The target is a FlgD/Vpr Ig-like domain-containing protein from bacteria: MKLSNYPNPFNPATTISFSVTQTSSFVNLDIYNIKGQKVKQLISDQLSAGQRTVIWNGTDDNGKSVSSGIYFYKLKTANFEKTKKMIFLK
The starting binder is an antibody Fv, heavy chain first and then light chain: VH: EVQLVESGGGLVQPGRSLRLSCAASGFSLDDYEMHWARQVPGKGLEWVSGIDLMGISKEYADSVKGRFAMSRDNAKNSLYLEMNSLRTEDTALYYCAKEIDDSGDSDNYSMDVWGQGTTVTVSS VL: DIQMTQSPSSLSASVGDRVTITCRASQSISRSLSWYQQKPGKAPKLLINSENTLQSGVPPWFSGSGSGTDFTLTISSLQPEDFATYYCQQDNSTRYTFGQGTKVEIK

Numbering runs sequentially along each chain, so it does not follow an antibody numbering scheme. The site is a strand-rich face of the target, edged by loops. It is crowded with lysines (K74, K82, K85), with one acid, E81, among them, greasy or aromatic patches at Y32, F72 and F80, and the chain start at M1 and L3. In the starting model, heavy-chain D31, E33 and E99 pair with lysines, L53 and M54 cover F72, and Y109 reaches M1, L3, F80 and K82. Light-chain S93, T94 and Y96 hold N79, E81 and K82. The structures and the direction of every binding change are computational predictions, unconfirmed by any measurement.

Each step makes its swaps together on the parent sequence, meaning the best design so far. Try to guess each outcome before reading on.

The first step combines heavy-chain I56Y and S106L with light-chain D91G. In the parent sequence, I56 (CDR-H2) lightly meets G36, S106 (CDR-H3) grazes M1 and K2, and D91 (CDR-L3) just reaches F80. The trio seems to diminish affinity, by prediction, so the parent sequence stays. The model does not place the new residues reliably, so their contacts cannot be read. One possible factor is that D91G removes a negative charge from a lysine-rich neighborhood.

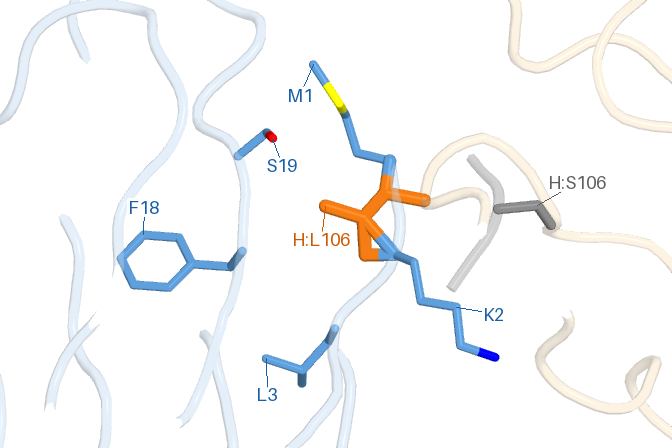
Heavy-chain S106L near target M1, K2 and L3, with the old side chain gray, the new one orange and target residues blue. Only one of the repeated predictions is pictured each time, with dashes for its possible hydrogen bonds; a bond that most other predictions lack is treated as absent in the text.

Next come heavy-chain D105N and light-chain S32Y. D105 (CDR-H3) sits at the edge of K2, and S32 (CDR-L1) at the edge of M1. Probably, this pair leaves the binder binding the target just as tightly, in the model's estimate, and it is not carried forward. Y32 now lies against K2, as does heavy-chain Y109, while N105 has no lasting contact. The added aromatic contact may simply offset the charge lost at 105.

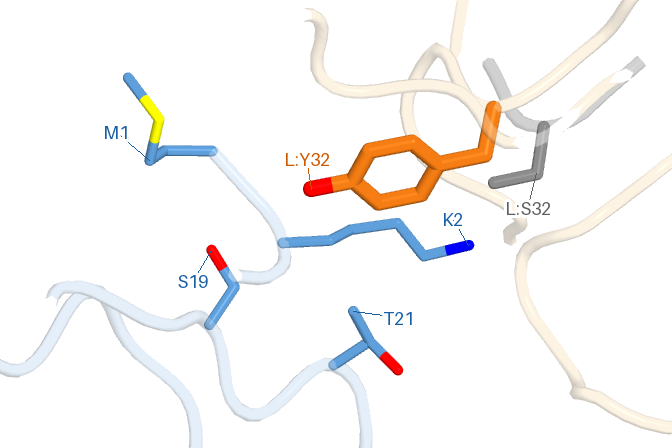
Light-chain S32Y beside target M1 and K2.

The following step pairs heavy-chain Y109W with light-chain Y96E. Y109 (CDR-H3) hydrogen-bonds to the backbone of M1 and L3 and rests on M1, F80 and K82; Y96 (CDR-L3) hydrogen-bonds to K82. My guess is that the pair leaves predicted binding unchanged, and the parent sequence stands. W109 keeps F80 and K82 but loses the hydrogen bonds, and E96 finds no stable partner. Elsewhere, heavy-chain D102 forms a salt bridge with K2, and D107 bonds to the backbone of L3 and touches K82. Tryptophan is still a large aromatic, which may be why the F80 contact survives.

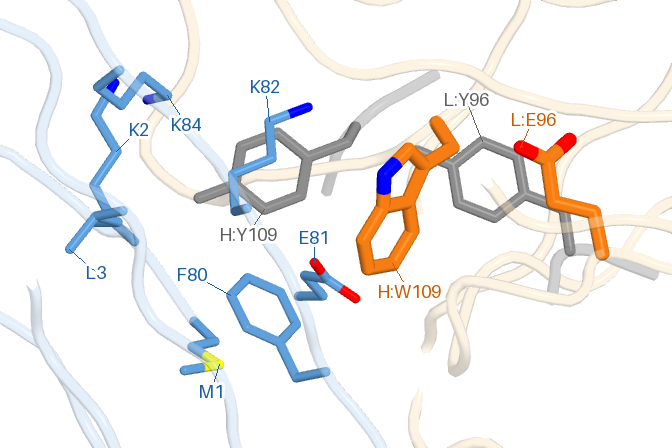
Heavy-chain Y109W and light-chain Y96E around target M1, L3, F80 and K82.

Heavy-chain S106E and light-chain N92Q are swapped in next. S106 brushes M1 and K2, and N92 (CDR-L3) lightly meets T21, N79 and F80. Predicted effect: S106E with N92Q in the binder — leaves binding to the target as is. Neither swap is kept. Q92 now rests on T21 and light-chain T94 picks up F80 and K82, but E106 settles on nothing. An acid near K2 looks sensible on paper, yet without a stable partner it may add little.

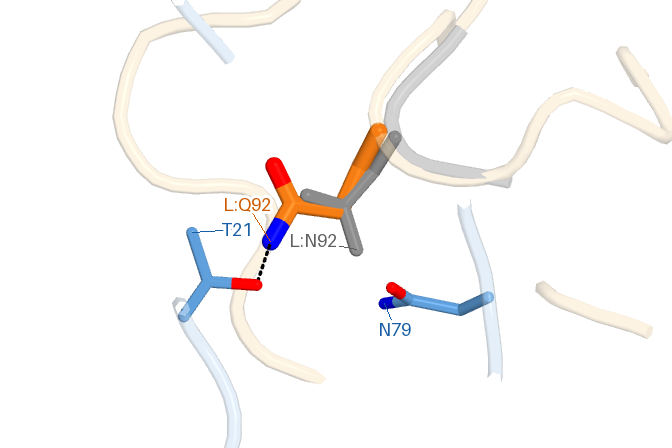
Light-chain N92Q near target T21 and N79.

Heavy-chain L53F now goes in with light-chain Y96N. L53 (CDR-H2) covers F72 and T83, while Y96 hydrogen-bonds to K82. The pair may render the binder, relative to the running best, less potent at binding the target, according to the prediction, so the parent sequence is unchanged. Neither new residue is placed with confidence, so the contacts cannot explain the result. Phenylalanine is bulkier than leucine and may fit poorly here, but Y96N could equally be responsible.

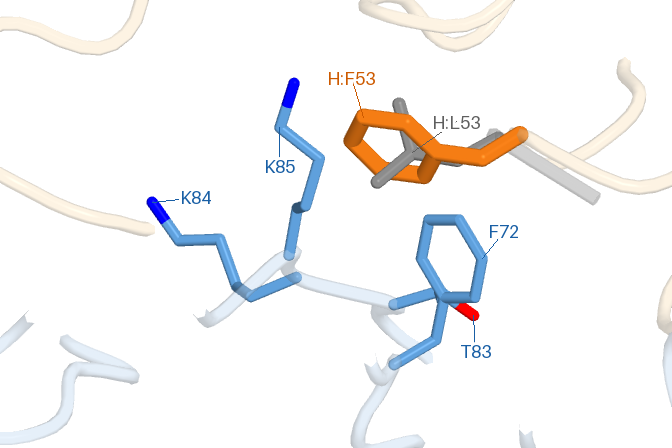
Heavy-chain L53F over target F72 and T83.

This step joins heavy-chain I56T and light-chain S93T. I56 has only its light contact with G36, and S93 (CDR-L3) hydrogen-bonds to the backbone of N79. The pair in the binder, when compared with the running best, produces tighter predicted binding, and both swaps enter the parent sequence. T56 hydrogen-bonds to K74, heavy-chain D52 gains a salt bridge with the same lysine, and T93 rests against N79 in place of the old hydrogen bond. A small polar residue at 56 probably suits a lysine better than greasy isoleucine does.

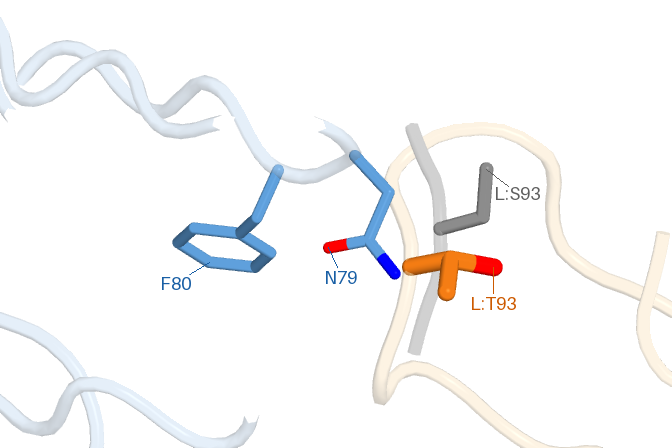
Light-chain S93T at target N79 and F80.

Now heavy-chain D31N and Y109R are tried together. D31 (CDR-H1) forms a salt bridge with K85; Y109 touches K2, F80 and K82 and hydrogen-bonds to the backbone of L3. The double swap seems to diminish affinity greatly in the prediction, and it is dropped. N31 keeps only a hydrogen bond to K85, R109 puts a positive charge close to K82, and light-chain Y96 loses its bond to K82. Both swaps shift charge the wrong way for a lysine-rich surface, which is the likely reason, though their shares cannot be separated.

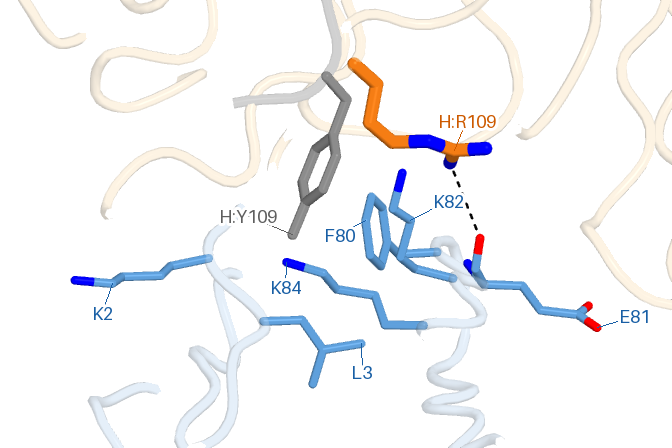
Heavy-chain Y109R among target L3, F80 and K82.

Three swaps follow: heavy-chain D105N, and light-chain T53K and T94S. D105 and T53 (CDR-L2) have no lasting target contact. T94 (CDR-L3) pairs backbone to backbone with N79, and its side chain hydrogen-bonds to the backbone of E81. Probably, the trio leaves the binder binding the target more tightly, as modelled, and all three join the parent sequence. The contacts do not say why: N105 and K53 still touch nothing steadily, S94 repeats both of threonine's bonds, and heavy-chain E59 even comes near the like-charged E81.

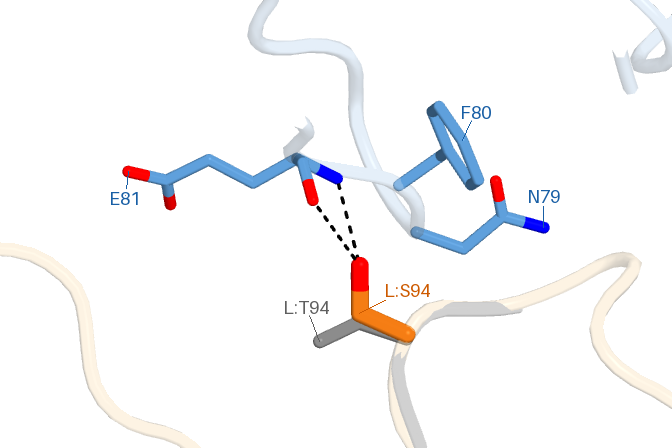
Light-chain T94S at target N79, F80 and E81.

The next trio is heavy-chain L53V and S106I with light-chain D91E. L53 covers F72 and T83, S106 lightly meets K2, and D91 does the same with M1 and F80. My guess is that these swaps weaken binding, going by the prediction, and none is kept. V53 still touches F72 and T83, I106 still grazes K2, and E91 loses only its slight contact with M1. The contacts explain little; valine's smaller side chain may cover F72 less fully.

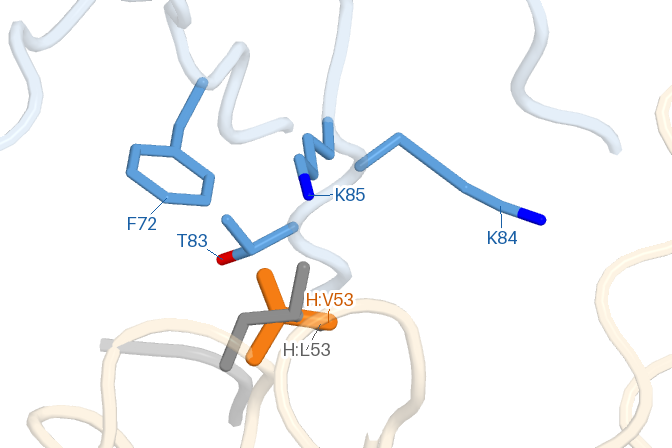
Heavy-chain L53V over target F72 and T83.

Heavy-chain D52E and D102Y are then combined with light-chain D91L. D52 (CDR-H2) has a salt bridge with K74 and a hydrogen bond to T83; D102 (CDR-H3) lies at the edge of K84; D91 lightly meets M1 and F80. Predicted effect: D52E, D102Y and D91L in the binder — weaken binding to the target. The parent sequence stays. E52 retains only loose contact with K74 and T83, L53 no longer rests on T83, and S57 no longer rests on E81. Y102 does gain a hydrogen bond to the backbone of L3. Glutamate has the same charge as aspartate but a longer side chain, so length may matter at 52.

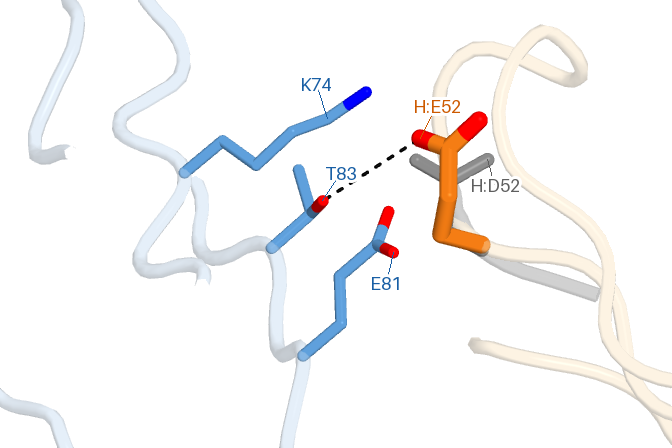
Heavy-chain D52E beside target K74 and T83.

Heavy-chain S57E and light-chain Y96Q are next. S57 (CDR-H2) hydrogen-bonds to both K74 and E81, and Y96 to K82. The pair may render the binder, relative to the running best, far less potent at binding the target, by prediction, and it is not carried forward. E57 forms salt bridges with K74 and K76 but presses against E81, and heavy-chain E33 and D52 now also sit near that acid. Q96 has no lasting contact, and Y109 loses M1, although heavy-chain N108 gains a backbone bond to K82. Crowding negative charge around E81 is a likely cost, with the loss of Y96 a possible second one.

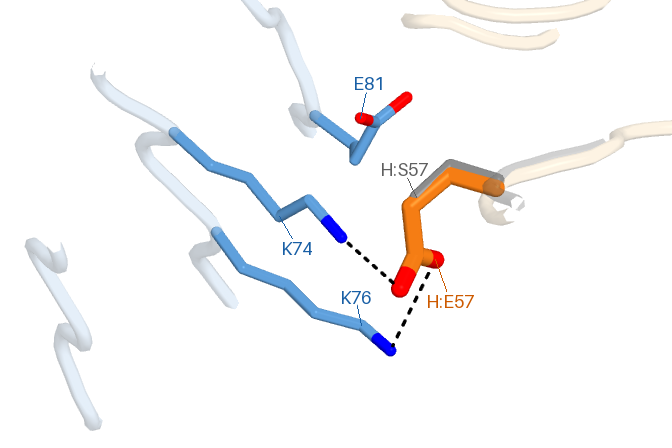
Heavy-chain S57E between target K74, K76 and E81.

Here heavy-chain D101G joins light-chain N92Y and S94T. D101 (CDR-H3) forms a salt bridge with K84, N92 grazes M1, T21 and F80, and S94 bonds to N79 and to the backbone of E81. The trio in the binder, when compared with the running best, produces looser predicted binding, so the parent sequence holds. G101 touches nothing steadily, Y92 rests on T21, T94 keeps the bonds serine made, and heavy-chain D102 moves onto K84. Losing the salt bridge at K84 is a plausible cause, though not an isolated one.

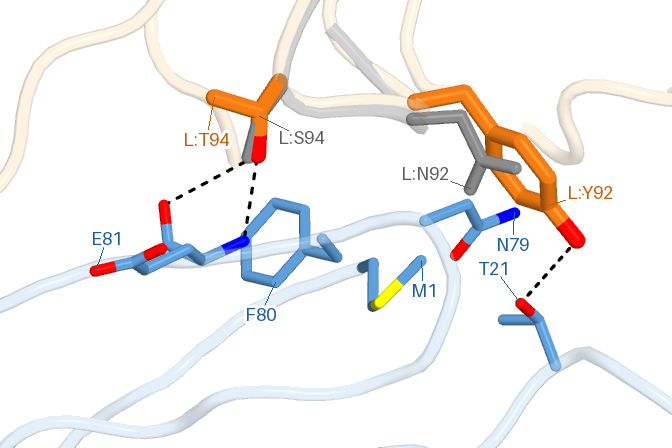
Light-chain S94T and N92Y near target T21, N79 and E81.

Next, heavy-chain Y109L is paired with light-chain T93V. Y109 hydrogen-bonds to the backbone of M1 and L3 and covers M1, F80 and K82, while T93 rests on N79. The pair seems to diminish affinity strongly in the prediction, and it is set aside. L109 holds only K82, V93 has just a slight contact with N79, light-chain Y96 loses its bond to K82, and heavy-chain L53 loses T83. Leucine has neither tyrosine's aromatic ring nor its hydroxyl, which probably accounts for much of the damage.

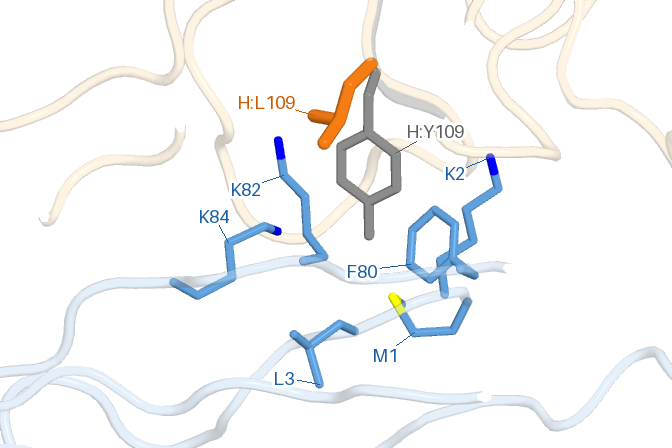
Heavy-chain Y109L around target M1, L3, F80 and K82.

Heavy-chain D102S and light-chain N92E make up the following step. D102 lies at the edge of K84, and N92 lightly meets M1, T21 and F80. Probably, the pair leaves the binder binding the target more tightly, as computed, and both swaps enter the parent sequence. S102 pairs backbone to backbone with K85, S103 reaches K84 through its backbone, G104 bonds to N5 and Y73 the same way, and E92 hydrogen-bonds to the backbone of M1. In exchange, E99 gives up its salt bridge with K82 and Y109 lets go of M1. A small residue at 102 may let this loop lie closer to the strand.

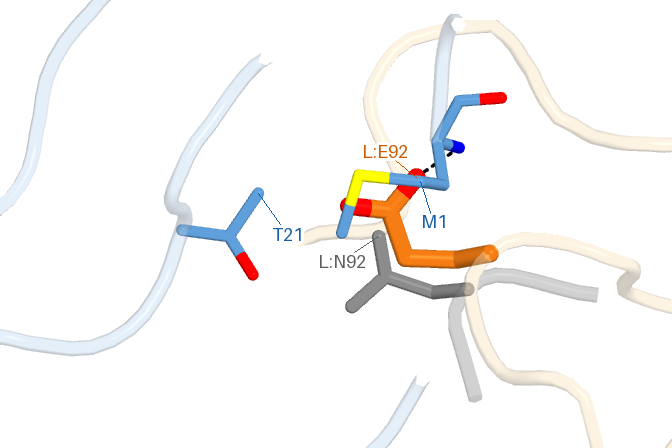
Light-chain N92E near target M1 and T21.

Heavy-chain D101T and N105D are the next swaps. D101 now only grazes K84, while N105 touches and hydrogen-bonds to N8. My guess is that the pair strengthens predicted binding, and both are carried forward. T101 has no lasting contact and D105 stays against N8 without the hydrogen bond, but Y109 gains F80 and a hydrogen bond to K84. The better-anchored Y109 may explain the gain; why these two swaps would cause it is not clear from the contacts.

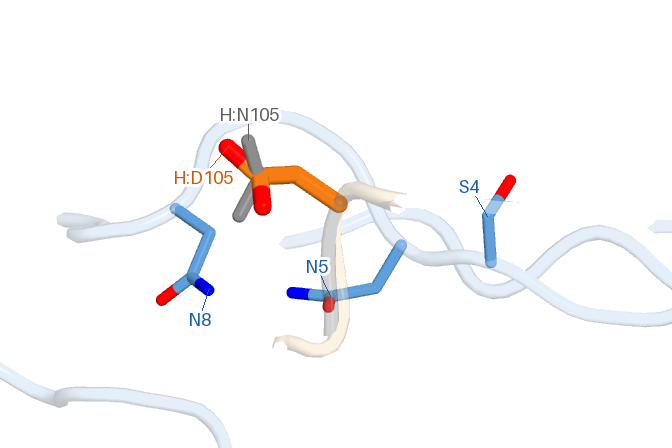
Heavy-chain N105D near target N5 and N8.

That was the last step, and its product is the best design overall, predicted to bind far better than the start: VH: EVQLVESGGGLVQPGRSLRLSCAASGFSLDDYEMHWARQVPGKGLEWVSGIDLMGTSKEYADSVKGRFAMSRDNAKNSLYLEMNSLRTEDTALYYCAKEITSSGDSDNYSMDVWGQGTTVTVSS VL: DIQMTQSPSSLSASVGDRVTITCRASQSISRSLSWYQQKPGKAPKLLINSENKLQSGVPPWFSGSGSGTDFTLTISSLQPEDFATYYCQQDETSRYTFGQGTKVEIK

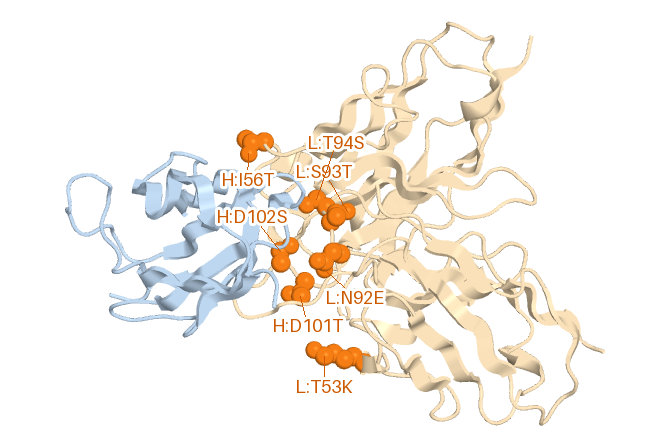
The whole final complex, with the target pale blue, the binder pale orange and the side chains that differ from the start as orange spheres.

It differs from the start at heavy-chain I56T, D101T and D102S, and at light-chain T53K, N92E, S93T and T94S. Heavy-chain 105 went to asparagine and came back to aspartate.

What does this target want from a binder? No swap was ever tested alone, so these lessons are what the predictions favor, not proven rules. Heavy-chain Y109 looks like the central anchor. It wants a large aromatic: tryptophan was tolerated, while the steps with arginine and leucine fared far worse. Acids belong opposite the lysines, with heavy-chain D31 on K85, E33 on K82 and D52 on K74, and at 52 the shorter aspartate seems preferable to glutamate. Heavy-chain 53 favors leucine, since the steps with phenylalanine and valine both lost ground.

Small polar residues suit heavy-chain 56 and 57, beside K74 and E81, and light-chain 93 and 94, beside N79 and E81. At light-chain 94, serine and threonine make the same bonds. Light-chain D91 is best left alone, as every step that changed it did worse, and in the final model it pairs with K2. Light-chain Y96 is worth keeping for its bond to K82, though glutamate there did no clear harm. A small residue at heavy-chain 102 fits the closer backbone contacts of that loop.

Avoid positive charge facing the lysines, extra acid crowded against E81, and greasy swaps at heavy-chain 106, where both steps that tried one did worse. Finally, do not count contacts alone: some steps gained predicted strength with no visible new bond, and others lost it despite new salt bridges.